Target, a DUF6968 domain-containing protein from an unclassified Devosia (possibly one domain of it): MIIGMRELTAICKSGEHKTVALQLEAPVESEGAWRCWYEIRWPEDEWPAQLTRSFAYGVDSLSAIQMGLMKLGAELHFSSYHKEGKLYWTAGQIGYGVIVPRDARDLLRGEDARYLG

Starting design, a 93-residue minibinder: FKLDVDLDLDGNAKEIIELFEKYFRKLVKDNKNPKLAFKFYQVALHLVQLDVLVKIYKIYGKEKAKEIKEKAKKHAEEIVKLIEELYDEIYNN

Predicted complex (target, then binder):
């Protein structure tokens, strides 16, 4: 079911610090290929709480996990919280410790840019 | 076998991605050759990056449109090449 989790923190418009929940799910084989689903549960801010839910394909379960994790990482880096520097894993540090695909590498900041870039 | 696509981030990107996913599923399902694993891996990786670029385009499109379109087109061309090679090796060998 769930095979990986992490909590990040978003700095909301109000200045409130709220949880962003990350979830990677066990890959499933469907219609000939493997799919690995992920979720990002964004907090309530100026609008109701949002859910990002999608998946990536893989030729096998490991490949699907790899692709799903990279796609989840990219989703974090697309967020306005990331763009505005209002998303963190550990207070006082920038970066989320989640890998991204090559075309999202230019979006990496802080510790992510140092170790994953 | 030839797969003729013309990616347009302003129009048909979703349809083209769905077509690539359909071929990926079919080819994975029908494949009996373990030596093709890296080609399937590369298709999946290009698909993730293409999905990423479609979303980046919606966010930054006018500001970086040329660069994003060039990268997306290159990924689509690689997917086409790999799918054609996989198709030939799976069904013509």
């Amino acid at each position: 079911m769930i095979i990986g989790m992490r909590e990040l923190t978003a700095i909301c418009k109000s200045g409130e610090h709220k949880t962003v929940a990350l979830q990677l799910e066990a890959p499933v084989e469907s219609e000939g290929a493997w799919r690995c689903w992920y979720e990002i549960r964004w907090p309530e801010d100026e609008w109701p709480a949002q859910l990002t839910r999608s998946f990536a394909y893989g030729v096998d379960s490991l490949s699907a996990i790899q692709m799903g994790l990279m796609k989840l990482g990219a989703e974090l880096h697309f967020s306005s919280y990331h763009k505005e520097g209002k998303l963190y894993w550990t207070a006082g540090q920038i970066g989320y410790g989640v890998i991204v695909p090559r075309d999202a590498r230019d979006l990496l900041r802080g510790e992510d840019a140092r170790y994953l870039g | 076998f030839k797969l003729d696509v013309d990616l347009d981030l302003d129009g048909n990107a979703k349809e083209i991605i769905e077509l690539f996913e359909k071929y990926f599923r079919k080819l994975v399902k029908d494949n009996k050759n373990p030596k093709l694993a890296f080609k399937f891996y590369q298709v999946a990786l290009h698909l993730v990056q293409l999905d990423v670029l479609v979303k980046i385009y919606k966010i930054y499109g006018k500001e970086k449109a040329k660069e994003i379109k060039e990268k997306a087109k290159k990924h689509a061309e690689e997917i086409v090449k790999l799918i054609e090679e996989l198709y030939d090796e799976i069904y013509n060998n």

The site on the target runs from a strand-and-loop region (Glu31 to Ala33, Tyr57 to Val59), across a helix bearing Met67, Met70, Lys71, Glu75 and Phe78, to the stretch from Pro101 to Leu107. The binder's first helix covers the strands and loops, and its second lies along the rest. All structures and effects below are computed predictions, with no binding measured.

## Variant 1: Q49K, V52R

With Q49K and V52R in the second helix, predicted binding is reduced. Binder Gln49 lies against target Pro101, Arg102 and Asp103 and hydrogen-bonds to the Asp103 backbone; lysine gives up that bond and the Arg102 contact. Arg52 keeps valine's contact with target Phe78 and adds a salt bridge to Asp103, which apparently cannot offset the losses.

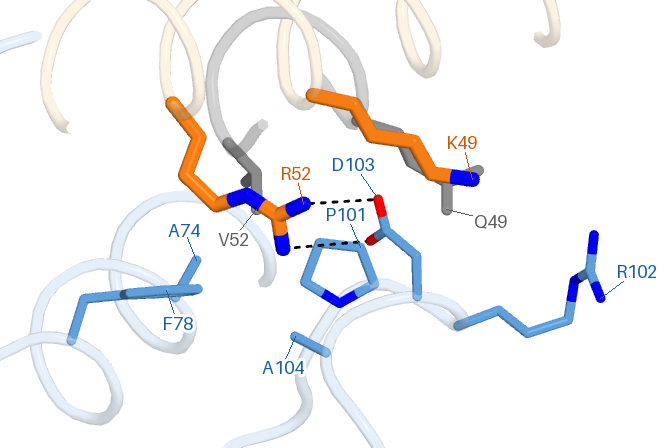
V52R and Q49K near target Phe78, Pro101 and Asp103, with old side chains gray, new ones orange and target residues blue. Only one of the repeated predictions is pictured each time, with dashes for its possible hydrogen bonds; the discussion ignores those that don't recur across predictions.

## Variant 2: Y41F

Y41F leaves predicted binding essentially unchanged. The second-helix ring still rests on target Met67 and now also touches Ser63, so the tyrosine hydroxyl seems dispensable. The starting design remains the running best.

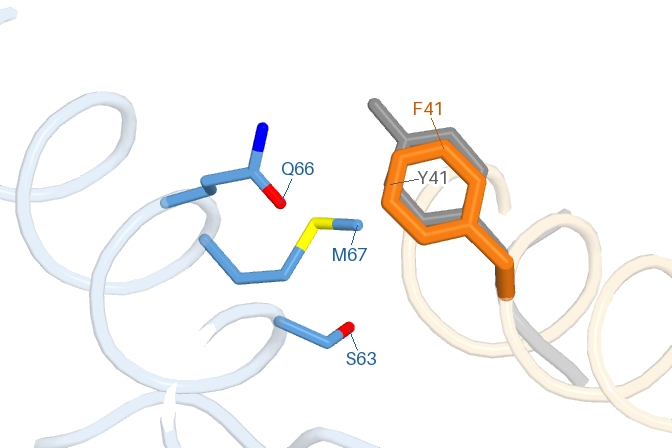
Y41F beside target Ser63, Gln66 and Met67.

## Variant 3: V28F

V28F, in the first helix, is disfavored by the calculation. Valine fits against target Gly32 and Val59, whereas phenylalanine reaches only Val59. Binder Arg25 also loses its salt bridge to target Glu31, and binder Ala44 leaves target Met67, suggesting that the larger ring disturbs how both helices sit.

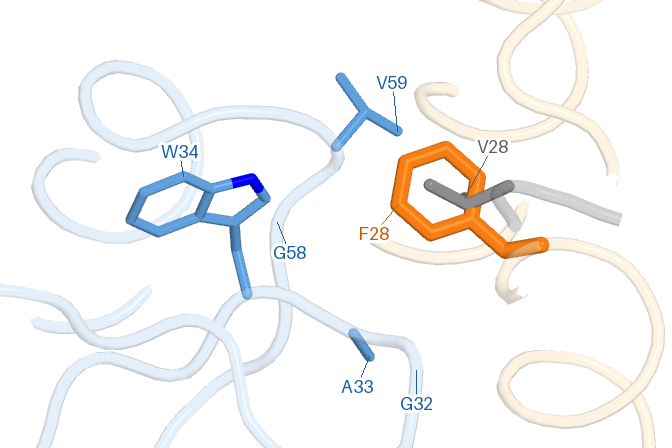
V28F near target Gly32, Ala33 and Val59.

## Variant 4: F24H, R25I

Predicted affinity falls sharply with F24H and R25I, and the binder can no longer be placed reliably. In the running best, Phe24 covers target Ala33, Tyr57 and Gly58, while Arg25 forms a salt bridge with target Glu31 and a hydrogen bond to Tyr57. Histidine is more polar than phenylalanine, and isoleucine can make neither of arginine's bonds, so either could be responsible.

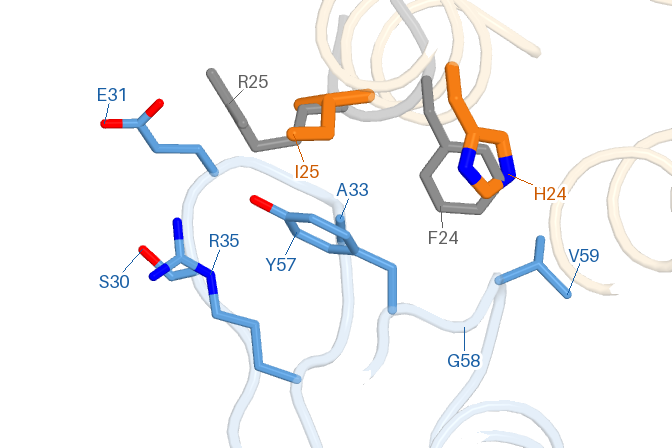
R25I and F24H near target Glu31, Ala33 and Tyr57.

## Variant 5: A44F, V52W

Together, A44F and V52W are predicted to destabilize the complex severely, leaving its arrangement uncertain. The original alanine and valine sit against target Met67 and Phe78, respectively. Large rings at these close contacts may hold the second helix off the surface, though their separate effects are unknown.

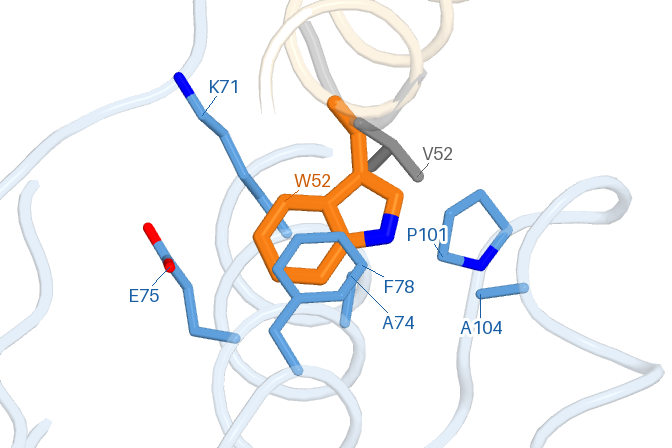
V52W laid onto the earlier design's pose, near target Ala74, Phe78 and Pro101.

## Variant 6: F24E, H75A

The calculation strongly disfavors F24E with H75A and finds no dependable binding mode. Glutamate would bring a charge onto the patch around target Ala33 and Gly58 that binder Phe24 covers. Alanine, meanwhile, cannot make the hydrogen bond from binder His75 to target Asp103.

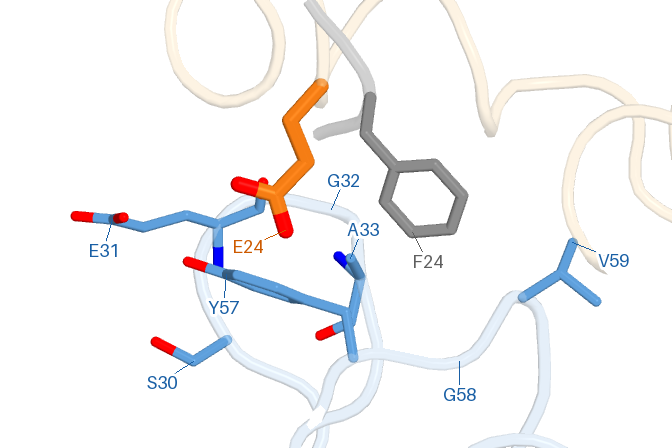
F24E laid onto the earlier design's pose, near target Ala33, Tyr57 and Gly58.

## Variant 7: R25K, Y41L

R25K and Y41L lower the predicted affinity. Binder Lys25 preserves the salt bridge to target Glu31, but loses arginine's close packing on that residue and its hydrogen bond to Tyr57. Leu41 still meets target Met67, without a ring. Keeping the charge at one position and the hydrophobic contact at the other appears insufficient.

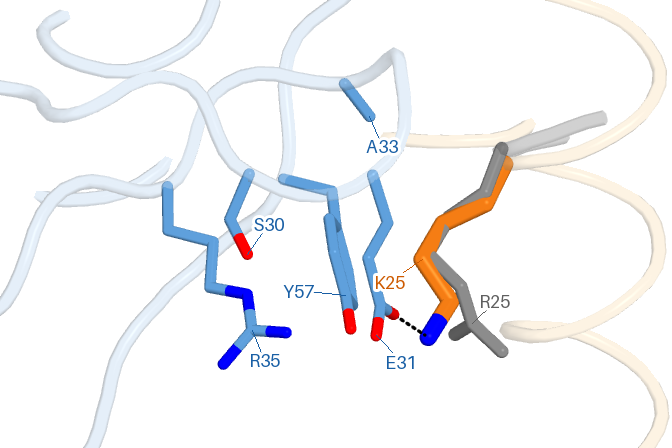
R25K near target Glu31, Arg35 and Tyr57.

## Variant 8: D4G, K14E

D4G and K14E make no appreciable difference to predicted binding. These binder positions, in a loop and the first helix, have no persistent contact with the target before or after. Neither substitution is kept.

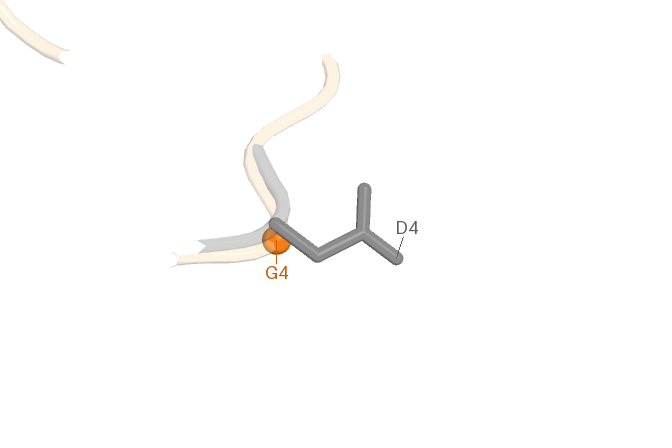
D4G, with no target residue close enough to draw.

## Variant 9: F24Q

On its own, F24Q reduces predicted binding. Glutamine retains the contact with target Tyr57 but lets go of Ala33 and Gly58, although binder Val28 now reaches Ala33. Such small residues offer a shallow surface that a flat, nonpolar ring probably covers better than a flexible amide.

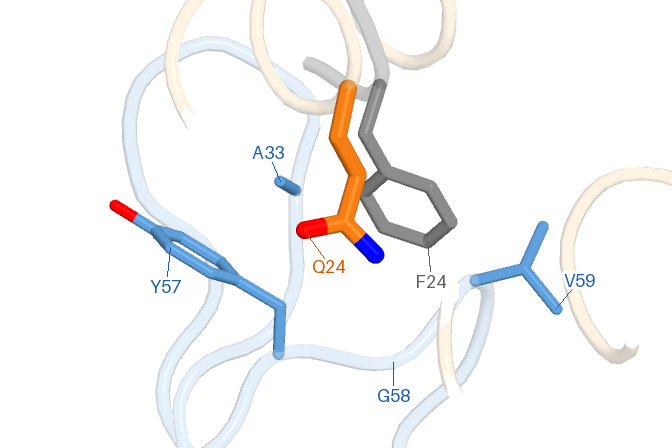
F24Q near target Ala33, Tyr57 and Gly58.

## Variant 10: E21W, V52S

The pair E21W and V52S is favored by the calculation. Binder Trp21 lies on target Tyr57, as glutamate does, but offers it a broad aromatic face. Ser52 only grazes target Ala74, Phe78 and Pro101, where valine presses on Phe78. Elsewhere, binder Arg25 is no longer close to the like-charged target Arg35, and binder Asp51 loses its salt bridge to target Lys71. Both substitutions enter the running best, their individual shares unresolved.

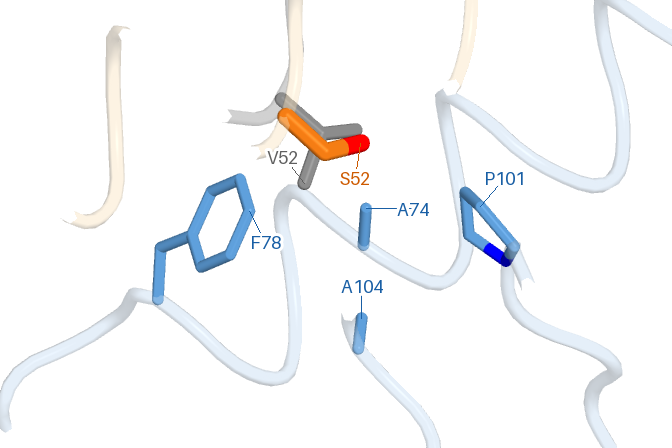
V52S near target Ala74, Phe78 and Pro101.

## Variant 11: F40H, Q49V

Predicted binding is greatly reduced by F40H and Q49V. Binder His40 stays on target Val59, a nonpolar partner likely better suited to phenylalanine. Val49 hardly reaches target Pro101 and lacks the hydrogen bonds that glutamine makes in the running best to the backbone of Arg102 and Asp103. Binder Arg25 also loses its hydrogen bond to target Tyr57.

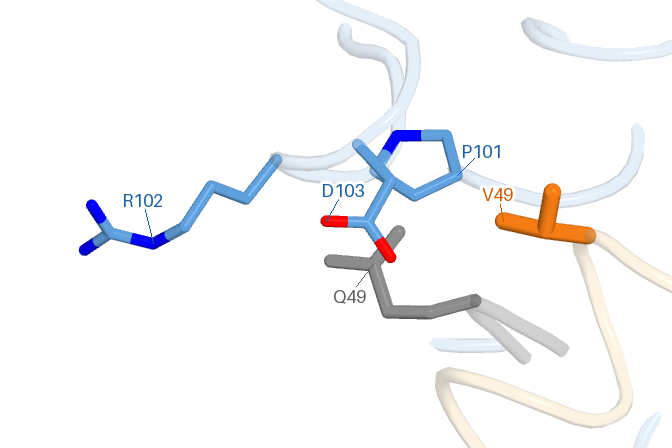
Q49V beside target Pro101, Arg102 and Asp103.

## Variant 12: K29R, V48K

K29R with V48K brings a steep fall in predicted affinity, and no trustworthy pose emerges. The first is a conservative exchange beside target Gly32. The second puts a positive charge where valine nestles among target Met67, Lys71 and Pro101. Burying that charge next to another lysine is the likelier cause, though it is not tested alone.

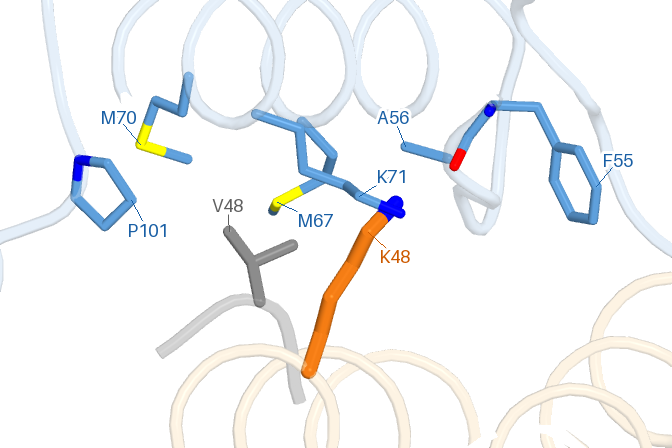
V48K laid onto the earlier design's pose, near target Met67, Met70, Lys71 and Pro101.

## Variant 13: Q49F

Q49F is predicted to stabilize the complex. Phenylalanine sacrifices glutamine's backbone hydrogen bonds and its contact with target Asp103, but rests on Pro101 and Arg102. Binder Ser52 settles onto Pro101, and binder Val48 takes over the contact with target Met70 from Leu45. Aromatic rings stack well on proline, which may supply what lysine and valine could not at this position. Phe49 joins the running best.

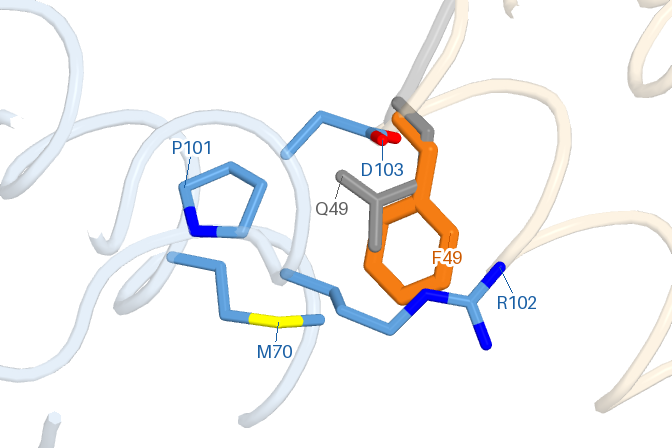
Q49F near target Met70, Pro101 and Arg102.

## Variant 14: W21E

Restoring glutamate with W21E makes predicted affinity drop steeply. Either residue touches target Tyr57, but with glutamate, binder Arg25 is again near target Arg35, and binder Val28 loses target Ala33. This single reversal shows that tryptophan matters in the running best, plausibly through its larger surface against the tyrosine. Trp21 stays.

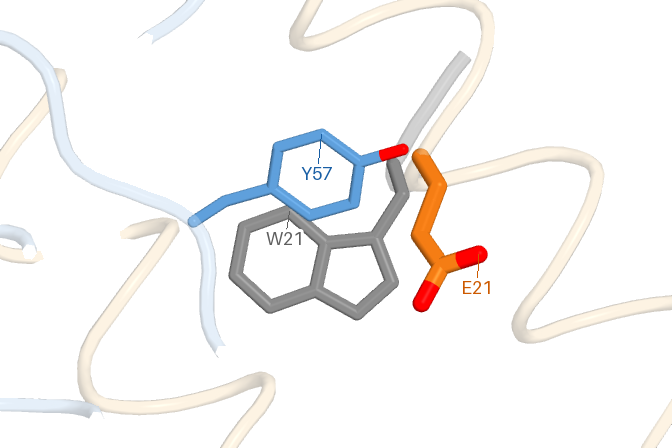
W21E beside target Tyr57.

## Variant 15: A37T, Y41E

A37T and Y41E are strongly disfavored by the calculation. Binder Ala37 only brushes target Val59, and threonine makes no lasting contact. Glu41 hydrogen-bonds to target Ser63 but abandons Met67, which tyrosine, phenylalanine and leucine all reach. Uncovering that methionine probably costs more than the bond returns, though threonine may contribute.

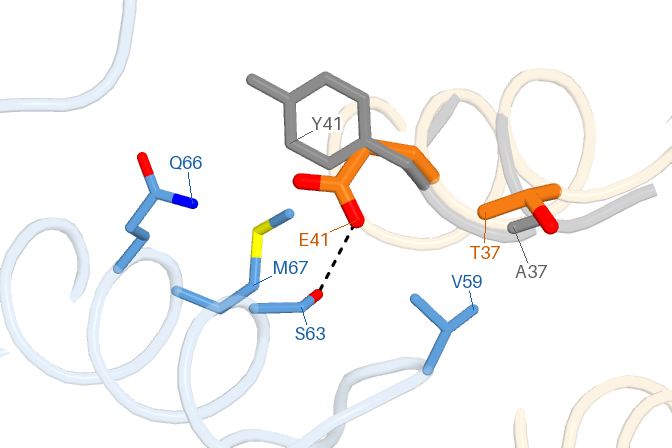
Y41E and A37T near target Val59, Ser63 and Met67.

## Variant 16: I56M, A76V

Predicted binding improves with I56M and A76V, both in the second helix. Methionine touches the same target residues as isoleucine, Phe78 and Ala104, and position 76 has no sustained target contact either way. The contacts do not explain the gain, although flexible methionine might fit better, or valine might firm up the binder itself. Both are carried forward.

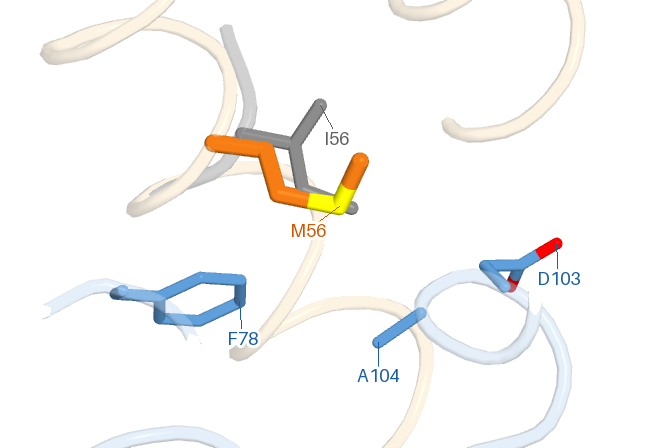
I56M near target Phe78, Asp103 and Ala104.

## Variant 17: K29R, S52F

The combination of K29R and S52F is predicted to destabilize the complex. Binder Arg29 meets target Gly32 just as lysine does. Phe52 extends serine's contacts with target Phe78 and Pro101 to Asp103, Ala104 and Leu107, but binder Val48 comes off Pro101. The ring may be wedging its neighbor away, so touching more residues need not mean a better fit.

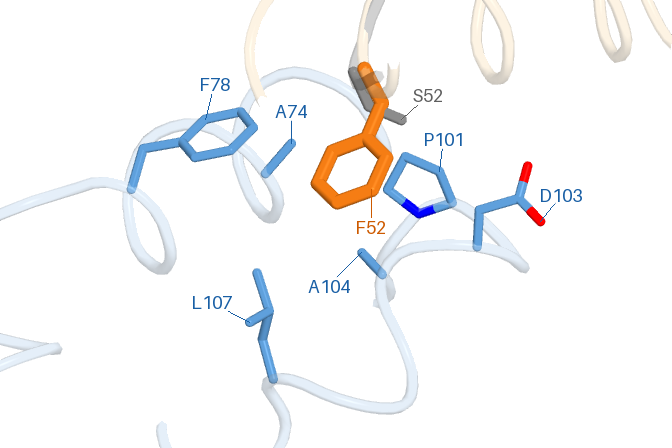
S52F among target Phe78, Pro101, Asp103, Ala104 and Leu107.

## Variant 18: F24A, K71A

With F24A and K71A, predicted binding is drastically reduced and the binder's position becomes uncertain. Binder Lys71 only skims target Asp103, whereas Phe24 spans target Ala33, Tyr57, Gly58 and Val59. Losing the ring is the more plausible cause, in line with F24Q.

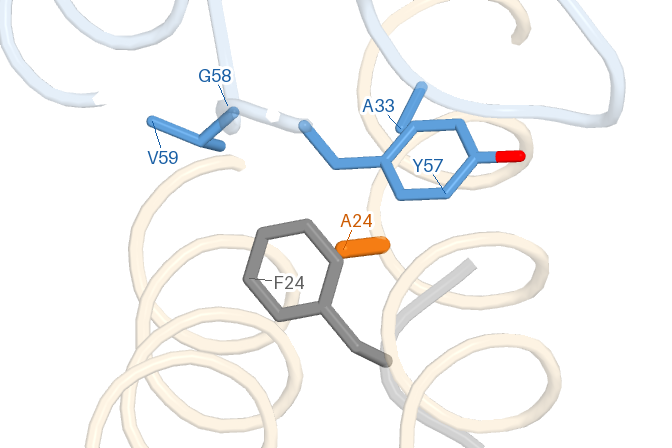
F24A laid onto the earlier design's pose, near target Ala33, Tyr57, Gly58 and Val59.

## What the predictions favor

The best design overall is variant 16, carrying E21W, Q49F, V52S, I56M and A76V. Its interface is modelled with confidence, and its predicted binding is far better than that of the starting design.

Final sequence: FKLDVDLDLDGNAKEIIELFWKYFRKLVKDNKNPKLAFKFYQVALHLVFLDSLVKMYKIYGKEKAKEIKEKAKKHVEEIVKLIEELYDEIYNN

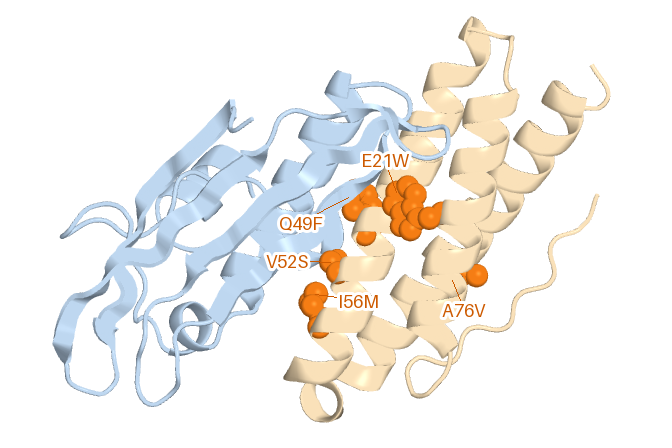
The whole final complex, with the target pale blue, the binder pale orange and side chains that differ from the start as orange spheres.

On the first helix, the predictions favor aromatic residues over the target's strands: Trp21 against Tyr57, and Phe24 across Ala33, Tyr57, Gly58 and Val59. Both are supported by single substitutions, as is the preference for valine over phenylalanine at 28. Binder Arg25, bonded to target Glu31 and Tyr57, appears worth keeping, though it is only ever changed in pairs.

On the second helix, the calculation favors phenylalanine at 49 against target Pro101 and Arg102, and accepts tyrosine or phenylalanine at 41 over Met67. Less certainly, it prefers nonpolar Phe40 on target Val59, compact Ala44 and Val48 on target Met67, a small residue at 52, and Met56 (paired with Val76) against target Phe78.

The changes to avoid are shrinking or polarizing position 24, returning glutamate to 21 and adding bulk at 28, and probably also bulk at 44 or 52 and charge at 41 or 48. In these predictions, the target rewards well-fitted nonpolar surface, and an added salt bridge or hydrogen bond does not make up for lost packing.